# Redesigning a nanobody against an S1 RNA-binding domain

The nanobody in this example covers a surface made of beta strands and a connecting loop, where exposed phenylalanines and valines lie between a lysine and an arginine. That surface belongs to an S1 RNA-binding domain-containing protein from Streptomycetaceae. All structures and binding outcomes here come from computation, not experiment.

Target sequence: MIIAEMRSGQVTLSLKALQEDPLIRFADQAGRILNGPITKIVPFGVFVQLAPDIVGFLHLSELTDEPAETPDQLVDEGQLITVKVAEVDLQRHRVRLGAAGGADGS

Starting nanobody: QVQLQESGGGLVQAGGSLRLSCAASAAVSDFFQYGWYRQAPGKERAAAAAADDGGNTIAADSVKGRFTISRDNAKNTVYLQMNSLKPEDTAVYYCAAILRNRLLDTYWGQGTQVTVSS

Backbone model:
């Protein structure tokens, strides 16, 4: 892909930057509701595959309000889960996810 | 690659305390999450205590209030303070970490034995 921000007078964005950091291309997905499989379960939550080279993290507080519950009691690896892309943080190189119904449906 | 090396295990009487250390070859300030897991004989490895990069901590119910995880960025070390130890805390304890730029990889230490006698 060679499309860059050519129209704004900022023509310095290179094809290499797009191909070396797919997170930059993913940043426009912030706020979107996506589906993806859980790829890893850790004490603080779960990682979810959002695209072939993009994973996001859904914190335990988005899975349950019960303080005694752990993510491995609530979900399984490979399970398909619906999430909201809450933030794409290029500085920390992470995608923070939220519960799909909690942020918008309220 | 990140190398993690635990130390500080040993034999301790019930009610006693130990502090485990985990020396890291990478900056612990670069950890997305880190924690201590334990495996007792015949059981699966389970999380005992963990921390995220925002200073939040979580502990298994069986150790809550007794175990405290911390880190020292200057010494590049993660700690587990274990108080009021019980025989059921006897296990091999492993340090684990996830780096911010390698979220799908979990790095593990070799483990240190903790034995709590009654």
């Amino acid at each position: 892909m060679i499309i860059a921000e050519m129209r704004s007078g900022q023509v310095t964005l290179s094809l290499k930057a797009l191909q070396e950091d797919p997170l930059i291309r993913f940043a426009d997905q912030a706020g979107r509701i996506l589906n993806g499989p859980i790829t890893k379960i850790v004490p603080f939550g779960v990682f979810v595959q959002l695209a072939p080279d993009i994973v996001g993290f859904l914190h335990l507080s988005e899975l349950t309000d019960e303080p005694a519950e752990t993510p491995d009691q609530l979900v399984d690896e490979g399970q398909l889960i619906t999430v909201k892309v809450a933030e794409v943080d290029l500085q920390r190189h992470r995608v923070r996810l939220g519960a799909a119904g909690g942020a918008d449906g309220s | 690659q990140v190398q993690l090396q635990e130390s500080g295990g040993g034999l301790v009487q019930a009610g006693g305390s130990l502090r485990l250390s985990c020396a890291a070859s990478a900056a612990v300030s670069d950890f997305f999450q880190y924690g201590w897991y334990r495996q007792a004989p015949g059981k699966e490895r389970a999380a005992a205590a963990a921390a995220d990069d925002g200073g939040n901590t979580i502990a298994a119910d069986s150790v809550k209030g007794r175990f405290t995880i911390s880190r020292d960025n200057a010494k590049n070390t993660v700690y587990l303070q274990m108080n009021s130890l019980k025989p059921e805390d006897t296990a091999v304890y492993y340090c684990a970490a996830i780096l911010r730029n390698r979220l799908l990889d979990t790095y593990w230490g070799q483990g240190t034995q903790v034995t709590v006698s009654s």

Residues are numbered sequentially along each chain, not by an antibody scheme. Each trial alters the current lead, the best design up to that point, and is compared with it. The changed residues always belong to the binder.

## Trial 1: Phe32 to Met

Phe32, in CDR1, rests against the target's Phe47, Phe57 and Arg94. With Met in its place, predicted affinity decreases, and no reliable binding geometry emerges. Methionine is hydrophobic, but its flexible chain probably supports the target's rings less well than a flat phenyl group does.

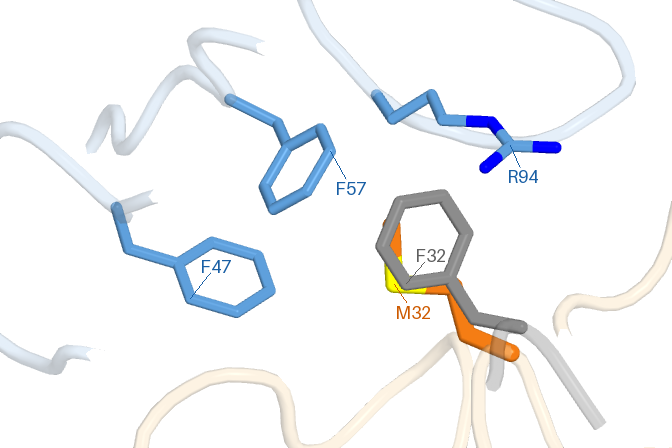
Phe32 to Met beside target Phe47, Phe57 and Arg94, with the old side chain gray, the new one orange and the target's residues blue. Throughout, dashed lines are the polar contacts of just the one model drawn; a bond that most other predictions lack is treated as absent in the text.

## Trial 2: Leu104 to Ile

Leu104, in CDR3, touches target Val55 and makes a backbone hydrogen bond to target Lys40. Changing it to Ile leaves predicted affinity essentially unchanged. Both interactions survive, which suggests that either branching pattern fits here. The current lead keeps Leu.

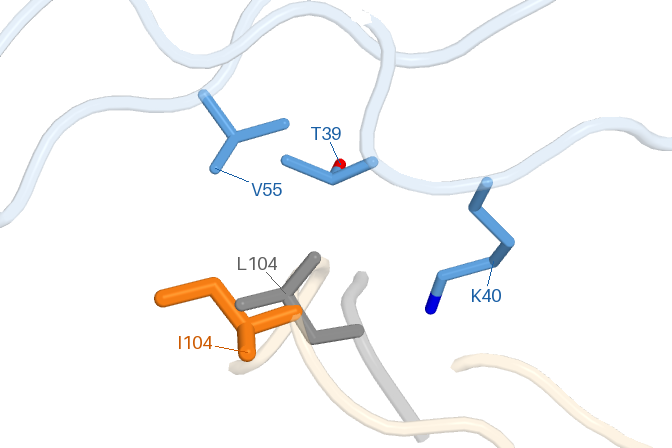
Leu104 to Ile near target Thr39, Lys40 and Val55.

## Trial 3: Gln33 to Tyr

Gln33 of CDR1 lies against the target's Phe44 and Phe57. Predicted affinity decreases when it becomes Tyr, and the binder's placement turns uncertain. Aromatic neighbours do not guarantee room for another ring, and tyrosine may be too bulky.

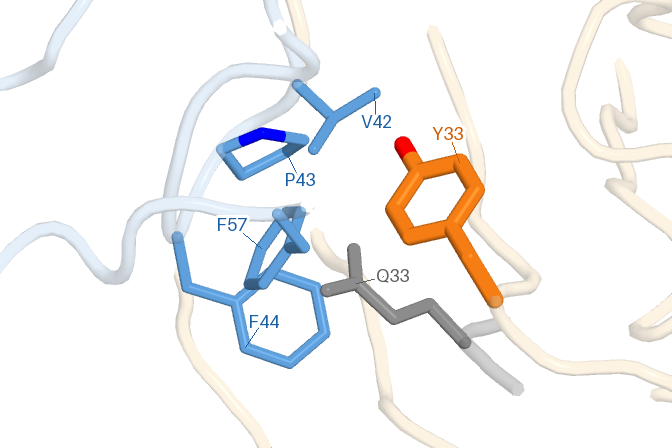
Gln33 to Tyr with target Val42, Pro43, Phe44 and Phe57.

## Trial 4: Ala50 to Ser

Ala50, in CDR2, meets the target loop at Pro43 and Phe44. Ser makes no appreciable difference to predicted affinity. It touches the same pair, although binder Leu103 loses contact with target Val55. The added hydroxyl seems tolerated without offering anything, and Ala stays.

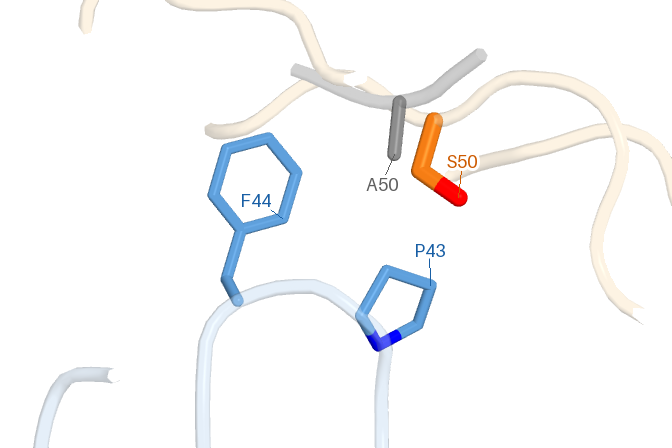
Ala50 to Ser against target Pro43 and Phe44.

## Trial 5: Ala51 to Tyr and Asp52 to Phe

In CDR2, Ala51 only grazes target Phe44, while Asp52 sits against it. Replacing them with Tyr and Phe decreases predicted affinity and leaves no trustworthy model of the complex. Two large rings may crowd the loop, but neither change can be blamed individually.

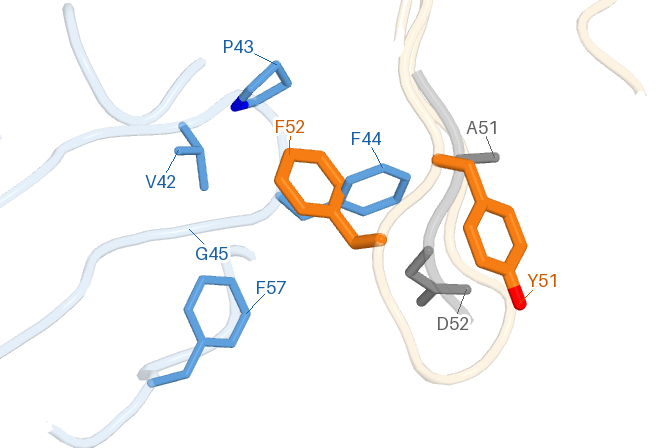
Ala51 to Tyr and Asp52 to Phe, overlaid on the earlier pose, near target Pro43, Phe44 and Phe57.

## Trial 6: Asp52 to Pro and Asp105 to Glu

This trial changes Asp52, beside target Phe44, to Pro, and CDR3's Asp105, which just brushes target Lys40, to Glu. Predicted affinity decreases, with no well-defined binding mode. Proline could distort CDR2, though the longer acid at position 105 may also contribute.

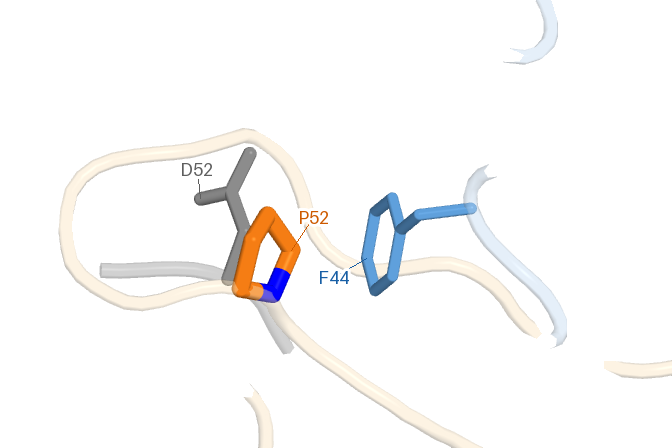
Asp52 to Pro, overlaid on the earlier pose, beside target Phe44.

## Trial 7: Ile98 to Leu

Ile98 of CDR3 contacts target Phe47. Its isomer Leu brings a decrease in predicted affinity, and the binder can no longer be placed with confidence. Since the two are equally large and similarly hydrophobic, shape probably matters at this position.

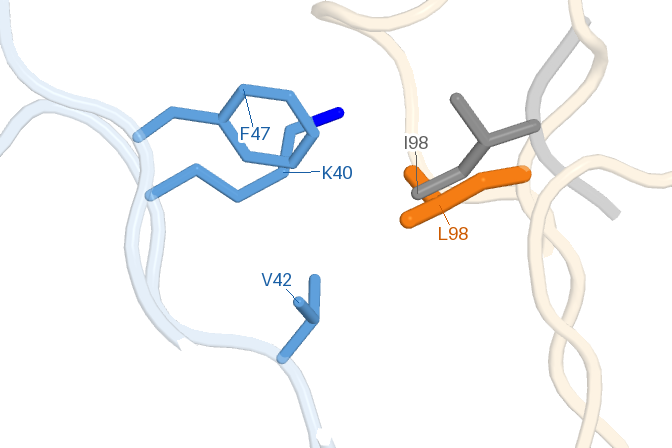
Ile98 to Leu near target Lys40, Val42 and Phe47.

## Trial 8: Asp53 to Leu

Asp53, in CDR2, forms a salt bridge with target Arg94. On changing it to Leu, predicted affinity decreases and the modelled complex becomes unreliable. Leucine cannot pair with a positive charge, so loss of the bridge is the likely cause.

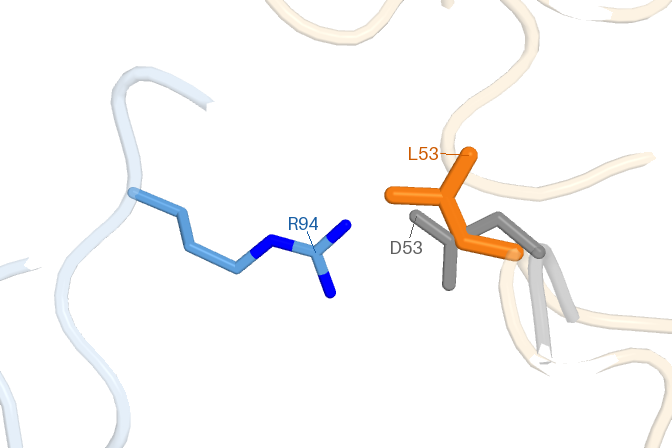
Asp53 to Leu, overlaid on the earlier pose, opposite target Arg94.

## Trial 9: Ala51 to Gly

Ala51, with its marginal contact to target Phe44, now becomes Gly. Predicted affinity decreases, and no convincing pose is found. So small a contact hardly explains this; alanine may instead help hold CDR2 in shape.

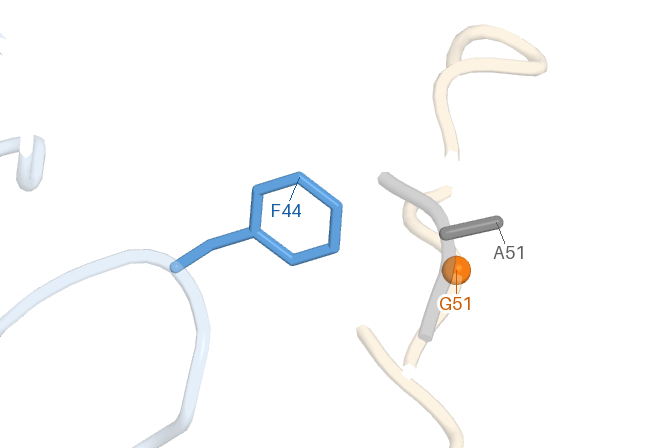
Ala51 to Gly near target Phe44.

## Trial 10: Phe32 to Leu

Leu replaces the Phe32 ring that touches target Phe47, Phe57 and Arg94. The result is a decrease in predicted affinity, with the binder's position in doubt. As with Met, hydrophobicity apparently cannot substitute for the shape of phenylalanine.

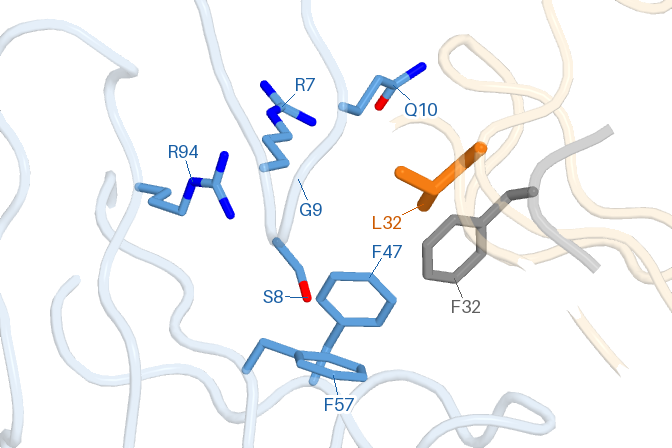
Phe32 to Leu with target Phe47, Phe57, Arg94 and the stretch from Arg7 to Gln10.

## Trial 11: Ile58 to Val

Ile58, in CDR2, leans on target Phe44. Shortening it to Val decreases predicted affinity and gives no dependable arrangement of the two proteins. Valine may lack the reach to meet the target loop.

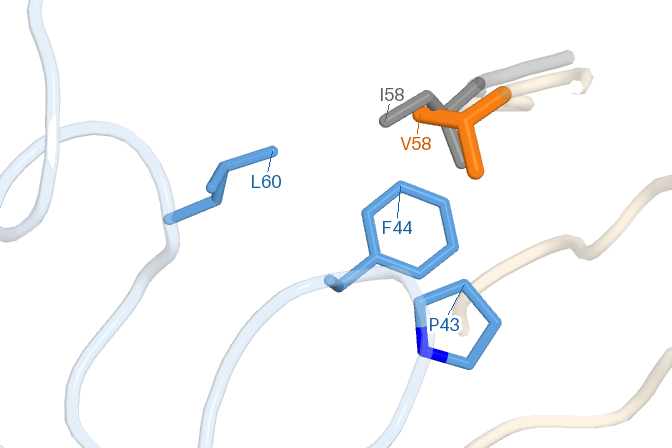
Ile58 to Val near target Pro43, Phe44 and Leu60.

## Trial 12: Ile58 to Lys and Ile98 to Tyr

Ile58, against target Phe44, becomes Lys, while Ile98, against target Phe47, becomes Tyr. Predicted affinity increases greatly, and this variant becomes the current lead.

The binder settles into a shifted position. Lys58 lies along target Pro43 and Phe44 and hydrogen bonds to the Pro43 backbone, while Tyr98 covers target Val42 and Pro43. Binder Gln33 gains contact with target Val42 and a hydrogen bond to the target's Phe44 backbone, and binder Arg100 reaches target Phe47. In exchange, binder Ala50 leaves target Phe44, and binder Leu103 gives up its interactions with target Lys40 and Phe47.

Lysine's long carbon chain and polar tip suit a loop that offers both nonpolar surface and exposed backbone. A better grip on that loop plausibly explains the gain, but the credit belongs to the pair, since neither change is tested alone.

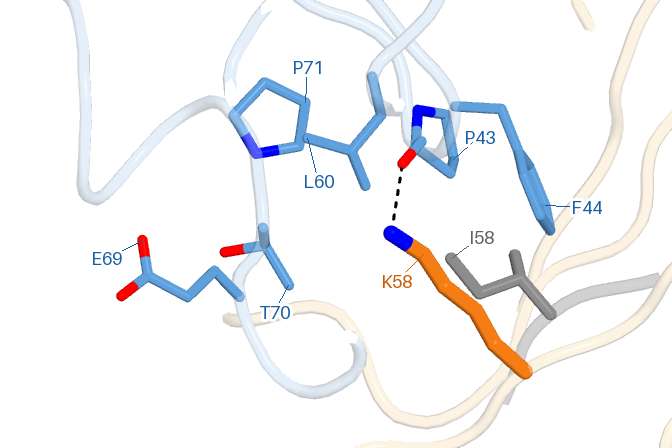
Ile58 to Lys with target Pro43, Phe44, Leu60 and Glu69 to Pro71.

## Trial 13: Phe32 to Val

In the current lead, Phe32 touches target Phe47 and Phe57. With Val there, predicted affinity decreases sharply and the docking is unresolved. Valine is probably too short to span both target rings.

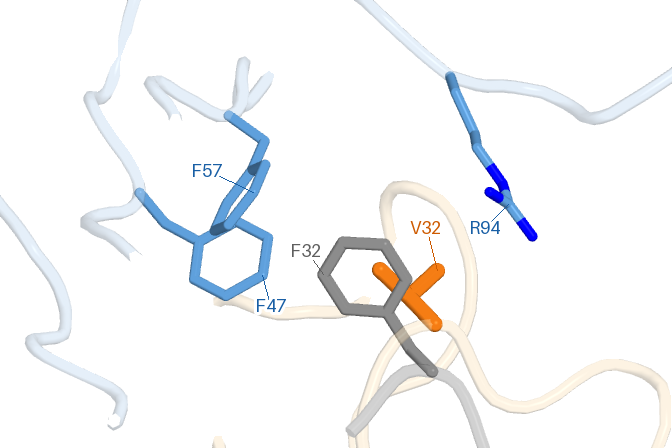
Phe32 to Val beside target Phe47, Phe57 and Arg94.

## Trial 14: Arg102 to Pro

Arg102, in CDR3, lies against target His93. Changing it to Pro increases predicted affinity, and the change is carried forward into the current lead.

Pro102 contacts target Phe47 and Val55. Binder Leu104 regains its backbone hydrogen bond to target Lys40 while losing its packing against that residue and Phe47, and binder Arg100 also leaves target Phe47. Proline restricts the backbone, so it may steady CDR3 while presenting a compact nonpolar ring to the target's strands.

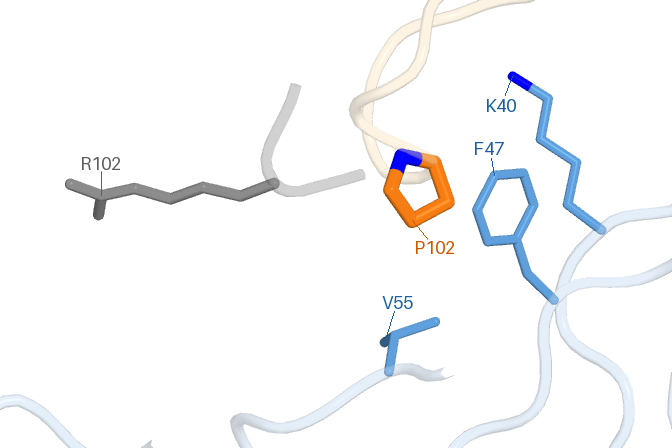
Arg102 to Pro, with the old binder overlaid on the new pose, near target Lys40, Phe47 and Val55.

## Trial 15: Phe32 to Pro

Proline is next placed at Phe32, the CDR1 partner of target Phe47 and Phe57. A large decrease in predicted affinity follows, with no credible bound structure. Proline removes the phenyl ring and may also bend CDR1 unfavorably.

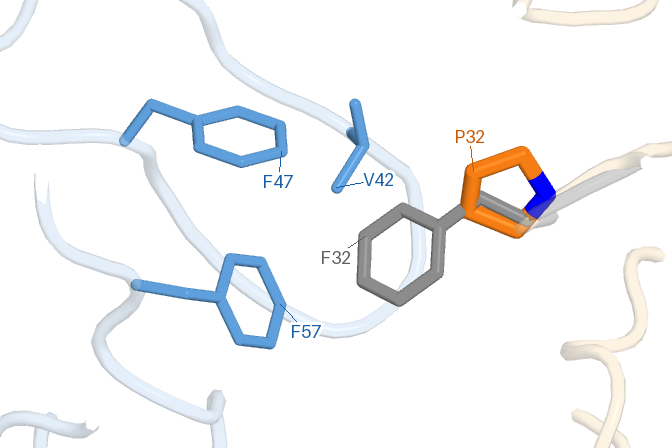
Phe32 to Pro, overlaid on the earlier pose, near target Val42, Phe47 and Phe57.

## Trial 16: Phe32 to Trp

Here Phe32, against target Phe47 and Phe57, is enlarged to Trp. Predicted affinity decreases steeply.

Trp32 keeps both partners and adds target Arg94 and Val95, but the binder moves. Some interactions appear, including the salt bridge from binder Asp53 to target Arg94. However, binder Gln33 and Lys58 both lose their hydrogen bonds to the backbone of the target loop. The larger ring seems to win local contacts at the expense of more valuable ones elsewhere.

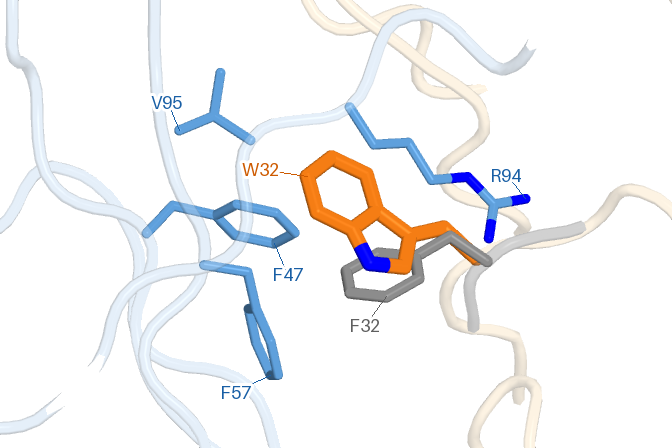
Phe32 to Trp, with the old binder overlaid on the new pose, beside target Phe47, Phe57, Arg94 and Val95.

## Trial 17: Pro102 to Gln

Pro102 sits on target Phe47 and Val55. When Gln replaces it, predicted affinity decreases. Gln102 makes only glancing contact with target His93, and binder Arg100 and Leu104 revert to the interactions they had alongside Arg102. This suggests that the earlier gain comes from proline itself, beyond the removal of a positive charge.

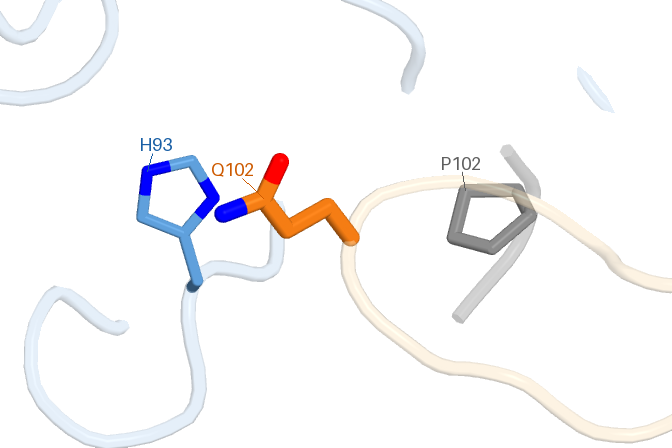
Pro102 to Gln, with the old binder overlaid on the new pose, near target His93.

## Trial 18: Phe32 to His and Asp52 to Gln

Phe32, on target Phe47 and Phe57, becomes His, and Asp52, on target Phe44, becomes Gln. Together they greatly decrease predicted affinity, and the binding geometry is uncertain. A smaller, polar ring may suit the target's phenylalanines poorly, but its effect cannot be separated from that of Gln52.

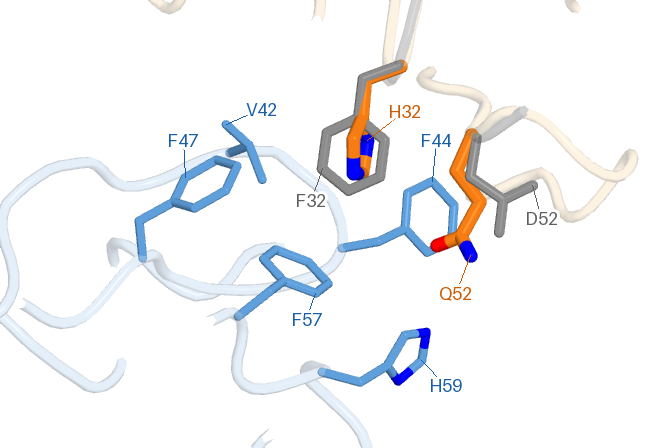
Phe32 to His and Asp52 to Gln, overlaid on the earlier pose, near target Phe44, Phe47 and Phe57.

## Trial 19: Arg100 to Tyr

Arg100 of CDR3 lies against target Arg94, bringing like charges together. With Tyr in its place, predicted affinity increases, and the variant becomes the current lead.

Tyr100 contacts target Phe47, Phe57 and Arg94 and hydrogen bonds to the backbone of target Val55 and Val95. Binder Phe32 regains contact with target Arg94, binder Asp53 restores its salt bridge to it, and binder Leu104 again lies along target Lys40. Binder Pro102 loses its contacts with target Phe47 and Val55. Tyrosine probably helps by relieving repulsion while supplying both a ring for the aromatic patch and a hydroxyl for the backbone.

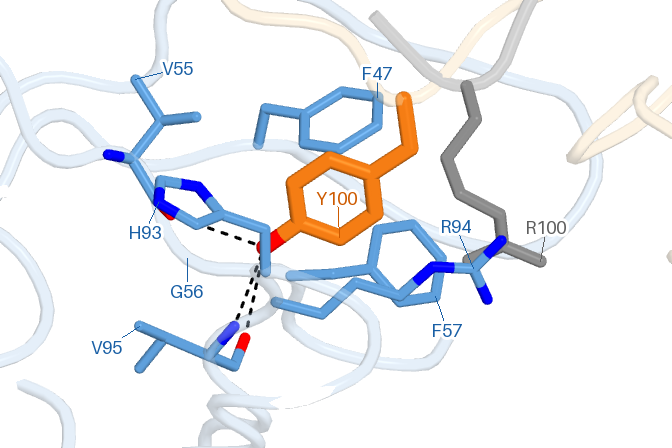
Arg100 to Tyr among target Phe47, Val55, Phe57, Arg94 and Val95.

## The final design

The best design carries Ile58 to Lys, Ile98 to Tyr, Arg100 to Tyr and Arg102 to Pro. Its predicted affinity is far higher than that of the starting nanobody, and its interface is modelled with confidence.

Final nanobody: QVQLQESGGGLVQAGGSLRLSCAASAAVSDFFQYGWYRQAPGKERAAAAAADDGGNTKAADSVKGRFTISRDNAKNTVYLQMNSLKPEDTAVYYCAAYLYNPLLDTYWGQGTQVTVSS

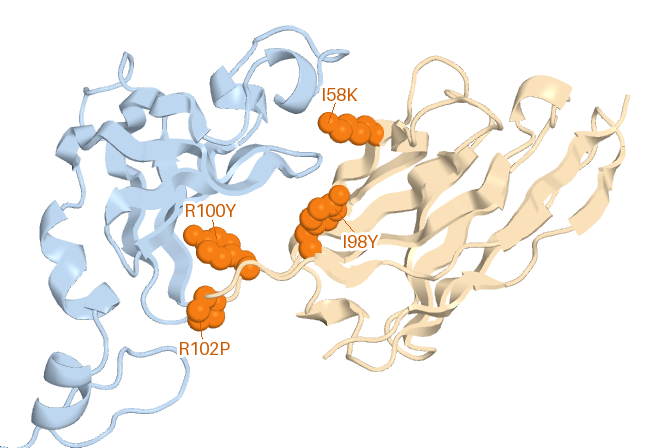
The final complex, with the target pale blue, the binder pale orange and the side chains that differ from the start as orange spheres.

## What this target wants from a binder

At the target's Phe47 and Phe57, the predictions favor well-fitted aromatic rings: Phe at binder position 32 and Tyr at 100. Every replacement tried for Phe32 lowers predicted affinity, including the larger Trp.

From target Val42 to Phe44, they favor packing combined with hydrogen bonds to the target's backbone, supplied by binder Gln33 and the jointly introduced Lys58 and Tyr98. Binder Ala50 and Asp52 complete this cover, with Ser tolerated at 50.

Beside target Arg94, they favor an acid at binder position 53 and no positive charge at 100. At target Lys40, binder Thr106 and the backbone of Leu104 provide hydrogen bonds, and Ile serves as well as Leu in the starting design. Pro is preferred at binder position 102, possibly for the shape it gives CDR3.

The predictions discourage Tyr at binder position 33, Gly at 51, Leu at 53 and paired bulky rings at 51 and 52. They also warn against assuming that a conservative change is safe, as Ile58 to Val and Ile98 to Leu both decrease predicted affinity.